Q: The target is an HPr family phosphocarrier protein from Coprococcus: MVERKVKVAIPCGIHIRPAGIISHTANGFKADSRIIFGYHVINTASILNLVASGIHCGDIVSVECEGPDEQAALDGITSVLEDSTIQQ

The starting binder is an antibody Fv: VH: QVQLVQSGAEVKKPGSSVKVSCKASGGTFDYWWISWVRQAPGQGLEYLGYIYAQDGSARYNQKFKGRVTITADKSTSTAYMELSSLRSEDTAVYYCARGIIGIRNDNDEAYWGQGTMVTVSS VL: DVVMTQSPLSLPVTLGQPASISCRSSQSLYFLDVNDYLYWFQQRPGQSPRRLIYSTSNRDSGVPDRFSGSGSGTDFTLKISRVEAEDVGVYYCMQSFQKPWTFGQGTKLEIK

The predicted pose of the binder on its target:
């Protein structure tokens, strides 16, 4: 398992469109991934859980990935979270 | 107005289990994270884990992996902590609490139960 | 686990005088300009703990302004500007930076 703290740079936070991009990215890997935000443990494969998380631009989260391609999954998901160009 | 009321003190033998209840009133329990913290006599605080009442998802301090189970019953607004395979060093006051941490710069109010003394006699 | 070390462990103070409690973490609690992972709790004799300070420096509702929190990285401080009799008790820091969340060993404040 690998883990990394990330500052979310998505200007609108995790609304439906960014949640879809995160979920699509996560589904491209064999590793299981999740986002940790305070008490929240968010399944990156679930758009509804991502939207319901209440994560905003500027929030610090941890991304956890576990599986055969866990480092690539971590890099991919953190890249999406740090992408300030993602639109609502 | 918000209260967390815990079950009464318990005396247990080594190797048994204890289940402590924490009943919430005065708020919307379904959307709370309930934490469990313990304090051995004359000692400091130790974090056990927490649960989200809505969906029953729980996370645990790995120190207690396999011995602690945290559950919630939305119909009674009650959280539970069960500790199995009890040892003398599990003798402590067990607290439930809401709002131990804040998310963002939020002013979530913190509430603690009154504590439940669990004594494990050898 | 992140180890939280408080000093002093025992703090006798004269009424009306300032008090200062130090909390040091075994790893930095600072990340990309965010320093929100340190908490202070007060436990009066015979009572449940009470959160005093959240996110390093923010007072909870109903906490007197004589309490202040500060610090960053590995070094954090709780200050009481003028100690009152009701301030007797044990003070704990706690970190939420890394799971499991961990407390300091406590600082017992007493009136001398």
């Amino acid at each position: 398992m690998v883990e990394r703290k990330v500052k979310v740079a998505i200007p609108c936070g995790i609304h439906i469109r960014p949640a879809g991009i995160i979920s699509h990215t996560a589904n491209g890997f064999k590793a299981d991934s999740r986002i940790i935000f305070g008490y929240h443990v968010i399944n990156t494969a679930s758009i509804l859980n991502l939207v319901a998380s209440g994560i905003h631009c500027g929030d610090i989260v941890s991304v956890e990935c576990e599986g055969p391609d866990e480092q690539a999954a971590l890099d991919g998901i953190t890249s999406v979270l740090e992408d300030s160009t993602i639109q609502q | 107005q918000v209260q967390l009321v815990q079950s009464g003190a318990e005396v247990k033998k080594p190797g048994s289990s204890v289940k402590v209840s924490c009943k919430a009133s005065g708020g919307t329990f379904d959307y709370w994270w309930i934490s469990w913290v313990r304090q051995a006599p004359g000692q400091g605080l130790e974090y056990l884990g927490y649960i989200y009442a809505q969906d029953g998802s729980a996370r645990y301090n790995q120190k207690f992996k396999g011995r602690v189970t945290i559950t919630a019953d939305k119909s009674t607004s009650t959280a539970y902590m069960e500790l199995s395979s009890l040892r003398s060093e599990d003798t402590a006051v067990y607290y439930c609490a809401r709002g131990i941490i804040g998310i963002r710069n939020d002013n979530d109010e913190a509430y603690w139960g009154q504590g439940t003394m669990v004594t494990v006699s050898s | 686990d992140v180890v939280m070390t408080q000093s002093p462990l025992s703090l006798p103070v004269t009424l009306g005088q300032p008090a200062s409690i130090s909390c040091r973490s075994s790893q930095s609690l600072y990340f990309l300009d965010v320093n929100d992972y340190l908490y202070w709790f007060q436990q009066r004799p015979g009572q449940s703990p009470r959160r005093l300070i959240y996110s390093t420096s923010n007072r909870d509702s109903g906490v007197p302004d004589r309490f202040s929190g500060s610090g960053s990285g590995t070094d954090f401080t709780l200050k009481i500007s003028r100690v009152e009799a009701e301030d007797v008790g044990v003070y704990y820091c706690m970190q939420s930076f890394q799971k499991p969340w961990t407390f300091g060993q406590g600082t017992k404040l007493e009136i001398k």

Where do they meet?

A: Every structure and outcome here is a computational prediction, and none comes from an assay. Binder residues are marked HC or LC for the heavy or light chain, numbered sequentially along each rather than by an antibody scheme.

The site centres on target Tyr39, a loop residue surrounded by HC Trp33, HC Tyr50, HC Ile100, HC Ile101 and LC Trp101. HC Arg104 and HC Arg59 form salt bridges with target Asp59 and Glu64, respectively, while the light chain covers target strand residues Lys5, Val6, Lys7 and Ile60.

Q: In the first trial, how does HC Ser35Leu compare with the start in affinity?

A: It is predicted to fall short. The small serine in CDR-H1 only grazes target Tyr39. Leucine may crowd that spot without offering a hydrogen bond, but the variant has no reliable pose to confirm this.

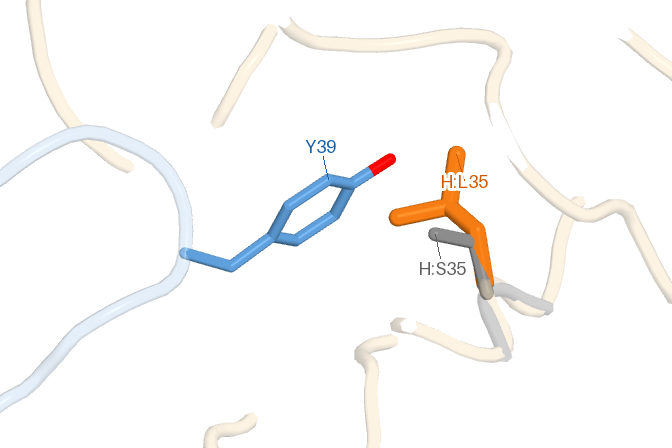
HC Ser35Leu beside target Tyr39, with the old side chain gray, the new one orange and the target blue. Throughout, dashed lines are the polar contacts of just the one model drawn; the description keeps to bonds found in a majority of the models.

Q: Is HC Arg104Gln better, worse or a tie?

A: Worse, by prediction. This CDR-H3 arginine lies against target Phe37 and His56, hydrogen-bonds to the Gly54 backbone and pairs with Asp59. Glutamine's placement is uncertain, but a shorter, neutral side chain cannot keep the salt bridge, which probably matters.

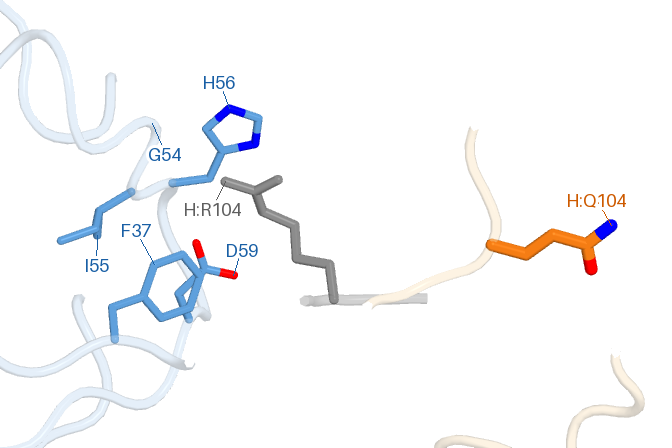
HC Arg104Gln with target Phe37, Gly54, Ile55, His56 and Asp59.

Q: Tighter or looser binding after HC Ile100Val?

A: Looser, as modelled. The isoleucine bonds to target Tyr39 through its own backbone, which valine could also do. With no dependable pose for the variant, the contacts leave this loss unexplained.

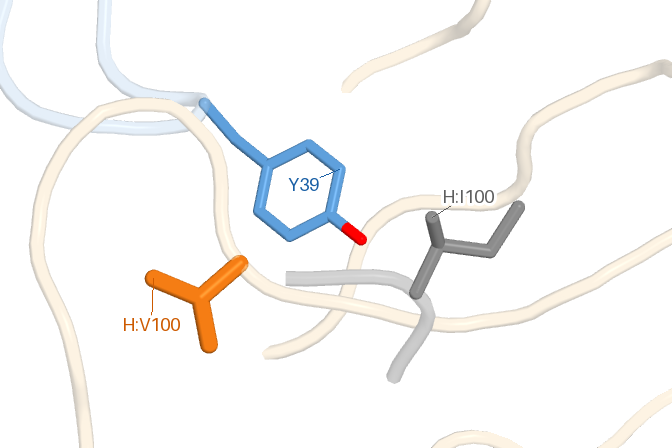
HC Ile100Val beside target Tyr39.

Q: How does HC Ile101Gly bind compared with the current lead?

A: It is expected to bind more weakly. The isoleucine rests on target Gly38 and Tyr39, and its backbone bonds to Tyr39. Glycine removes the packing side chain and may loosen CDR-H3, though the resulting arrangement is unclear.

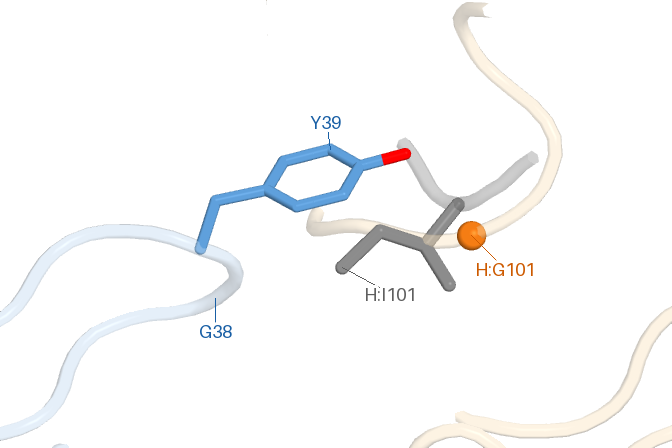
HC Ile101Gly with target Gly38 and Tyr39.

Q: Is complex formation favored or disfavored by HC Arg104Ser?

A: Disfavored in the prediction, with no trustworthy pose. Serine lacks arginine's reach toward target Phe37, Gly54 and His56, and its charge for Asp59. Together with glutamine, it suggests that polarity alone is not enough here.

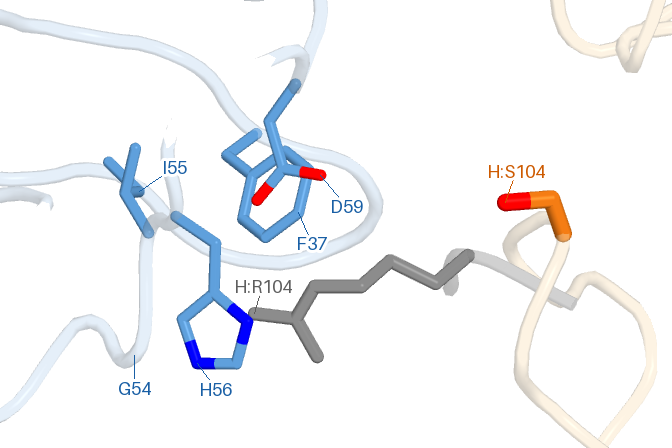
HC Arg104Ser with target Phe37, Gly54, Ile55, His56 and Asp59.

Q: How does the affinity of LC Leu32Glu compare?

A: Its predicted affinity falls short of the current lead's. The CDR-L1 leucine leans on target Lys7. Glutamate might seem a natural partner for lysine, but no reliable pose supports that pairing. Lysine also has a long hydrocarbon stem, which may suit leucine better.

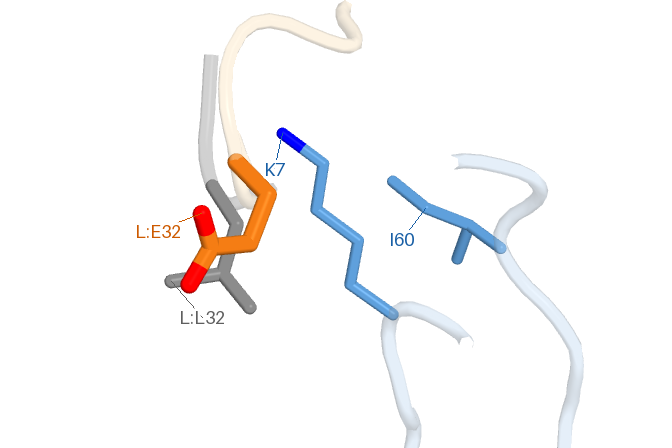
LC Leu32Glu with target Lys7 and Ile60.

Q: Better, worse or a tie for HC Ile101Arg?

A: Worse, as computed. Isoleucine's fit against target Gly38 and Tyr39 is traded for a long, charged side chain that cannot be placed with confidence. Since glycine also loses, the position seems to prefer compact hydrophobic bulk.

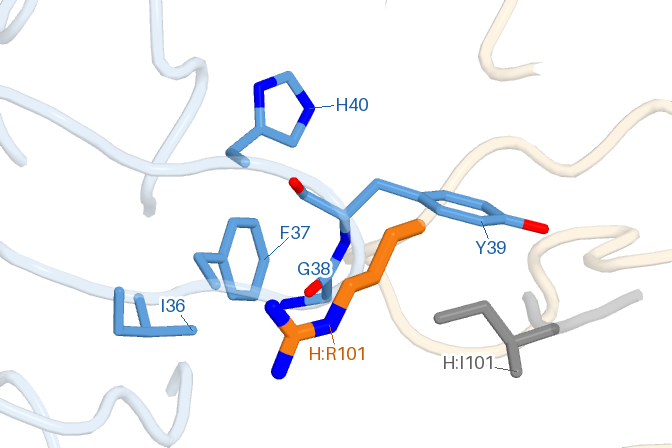
HC Ile101Arg with target residues Ile36 through His40.

Q: Tighter or looser with HC Ile101Gly + LC Phe97Leu?

A: Looser, by prediction. LC Phe97, in CDR-L3, meets target Lys5 through packing and a backbone hydrogen bond, and the variant's contacts are uncertain. The glycine swap already loses alone, so this trial cannot tell us what the leucine does.

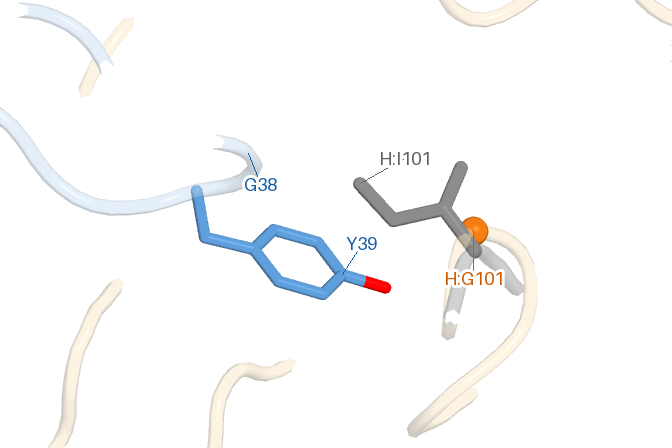
The HC Ile101Gly swap of this pair, with target Gly38 and Tyr39.

Q: How does LC Phe31Trp bind by comparison?

A: It is predicted to bind about as well as the current lead. Phenylalanine touches target Lys5, Val6 and Ile60, while tryptophan keeps Lys5 and Ile60. The larger ring apparently adds nothing, and the starting design remains the lead.

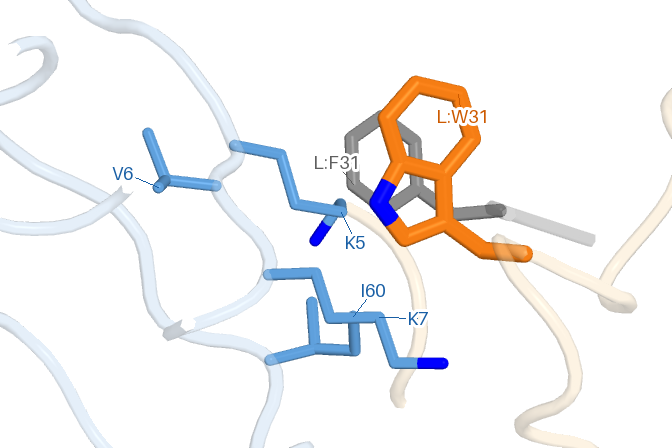
LC Phe31Trp with target Lys5, Val6, Lys7 and Ile60.

Q: Does HC Ser35Asn + HC Ile103Glu favor or disfavor the complex?

A: It favors it in the model, and both swaps enter the current lead. Where serine only brushes target Tyr39, the longer HC Asn35 packs against it and forms a hydrogen bond. HC Glu103 gives up isoleucine's contact with target Phe37 and Gly38 to rest against His40 and hydrogen-bond to it. HC Arg104 also gains a hydrogen bond to target His56. The added polar contacts plausibly explain the gain, but neither swap can be credited alone.

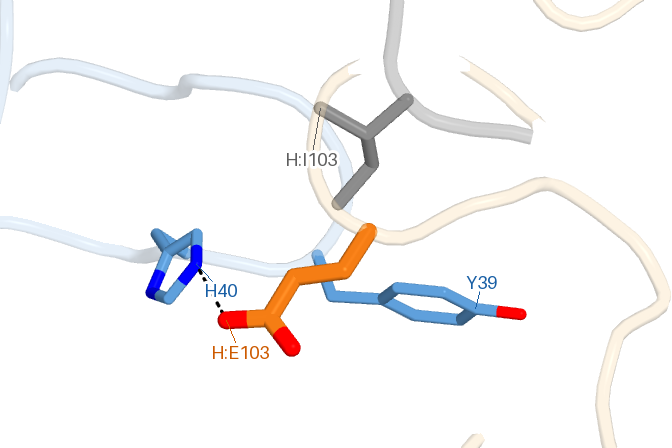
The HC Ile103Glu swap of this pair, with target Tyr39 and His40.

Q: How does HC Trp33Phe compare with that lead in affinity?

A: It is predicted to outperform it and is carried forward. Either ring sits against target Tyr39 and His40. Elsewhere, HC Arg59 gains contact with target Val41 but also nears the like-charged Arg34. The smaller ring may let the surfaces settle differently, though the contacts give no clear cause.

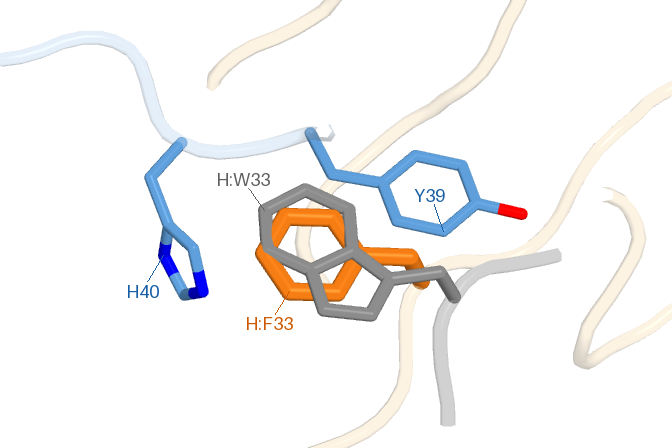
HC Trp33Phe with target Tyr39 and His40.

Q: Is HC Gly102Trp better, worse or a tie?

A: Far better, by prediction, and it joins the current lead. Neither residue makes steady contact with the target, but neighboring HC Glu103 gains a hydrogen bond to the backbone of target Tyr39. Replacing flexible glycine may hold CDR-H3 in a useful shape, although the contacts alone do not explain so large a gain.

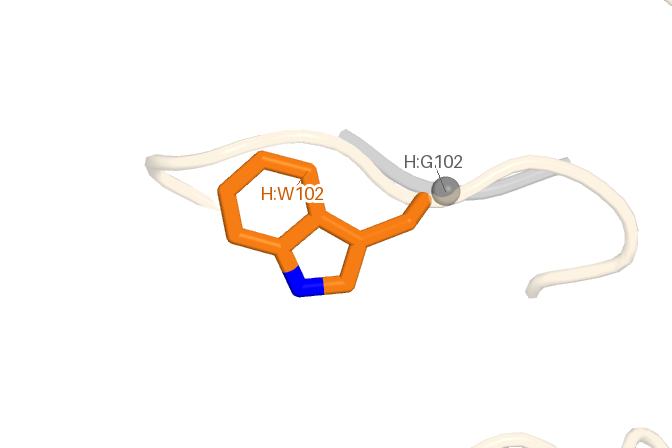
HC Gly102Trp, with no target residue close enough to be drawn.

Q: Tighter or looser after HC Tyr50Phe?

A: Looser, as modelled, so tyrosine stays. Phenylalanine preserves the packing of this CDR-H2 ring on target Tyr39 but loses the hydrogen bond to that residue's backbone. The two side chains differ only by a hydroxyl, making that bond the likely reason.

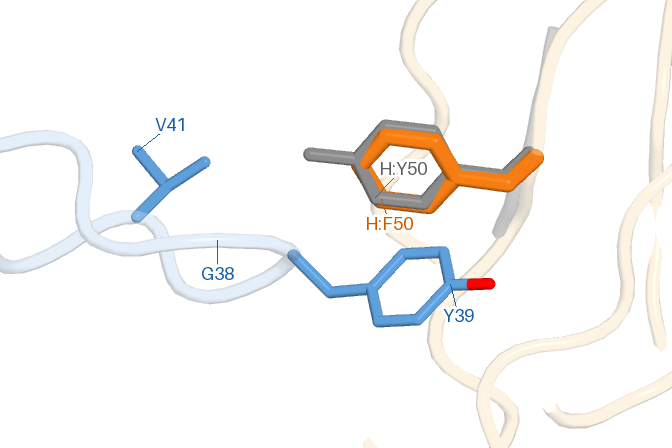
HC Tyr50Phe with target Gly38, Tyr39 and Val41.

Q: How does HC Arg59Asn bind relative to the current lead?

A: It is expected to bind more weakly and is not kept. Arginine pairs with target Glu64 and lies against Val41, whereas asparagine merely skims Val41. Losing those contacts seems to outweigh any relief from repulsion by target Arg34.

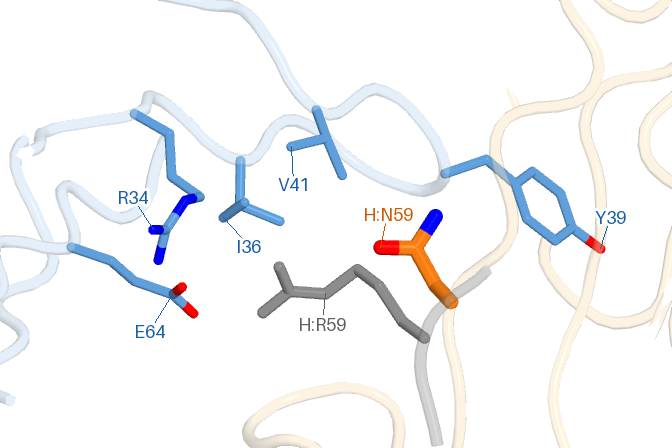
HC Arg59Asn with target Arg34, Ile36, Tyr39, Val41 and Glu64.

Q: Is the complex favored or disfavored by HC Asn35Tyr + HC Tyr50Ile?

A: Strongly disfavored, by prediction. Both replaced residues pack against target Tyr39 and hydrogen-bond to it. Tyrosine at HC 35 may be too bulky, while isoleucine at HC 50 has neither ring nor hydroxyl. The variant has no dependable pose, and the loss cannot be divided between the swaps.

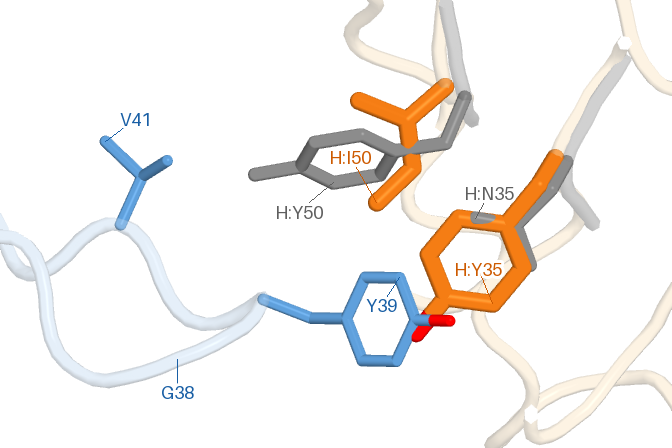
HC Asn35Tyr + HC Tyr50Ile with target Gly38, Tyr39 and Val41.

Q: Which design comes out best overall?

A: The one carrying HC Trp33Phe + HC Ser35Asn + HC Gly102Trp + HC Ile103Glu. It is predicted to bind far better than the start, with moderate confidence in its modelled interface. Its sequence is: VH: QVQLVQSGAEVKKPGSSVKVSCKASGGTFDYWFINWVRQAPGQGLEYLGYIYAQDGSARYNQKFKGRVTITADKSTSTAYMELSSLRSEDTAVYYCARGIIWERNDNDEAYWGQGTMVTVSS VL: DVVMTQSPLSLPVTLGQPASISCRSSQSLYFLDVNDYLYWFQQRPGQSPRRLIYSTSNRDSGVPDRFSGSGSGTDFTLKISRVEAEDVGVYYCMQSFQKPWTFGQGTKLEIK

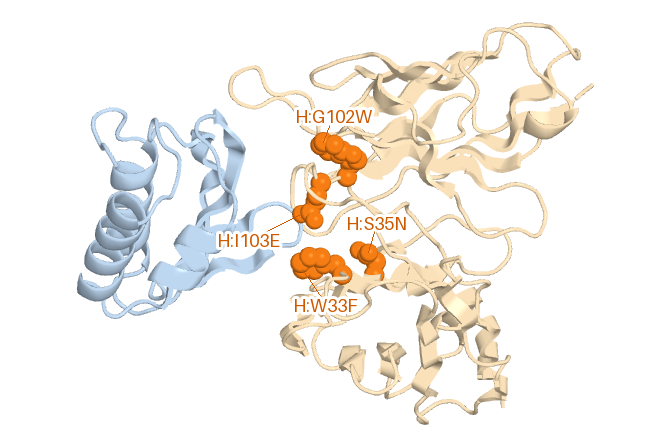
The whole final complex, with the target pale blue, the binder pale orange and side chains that differ from the start as orange spheres.

Q: What does this target want from a binder?

A: The predictions favor enclosing target Tyr39 with both packing and hydrogen bonds: phenylalanine at HC 33, tyrosine at HC 50 and isoleucines at HC 100 and 101, alongside LC Trp101. HC Asn35 and HC Glu103 are favored as a pair, bonding to target Tyr39 and His40, and tryptophan at HC 102 appears to help indirectly.

Around that core, they favor arginines at HC 59 and 104 to reach target Glu64 and Asp59. Hydrophobic light-chain residues cover the strands, with leucine at LC 32 and either phenylalanine or tryptophan at LC 31.

They argue against shorter, neutral replacements for those arginines, removing the HC Tyr50 hydroxyl, leucine at HC 35, valine at HC 100, glycine or arginine at HC 101, and glutamate at LC 32.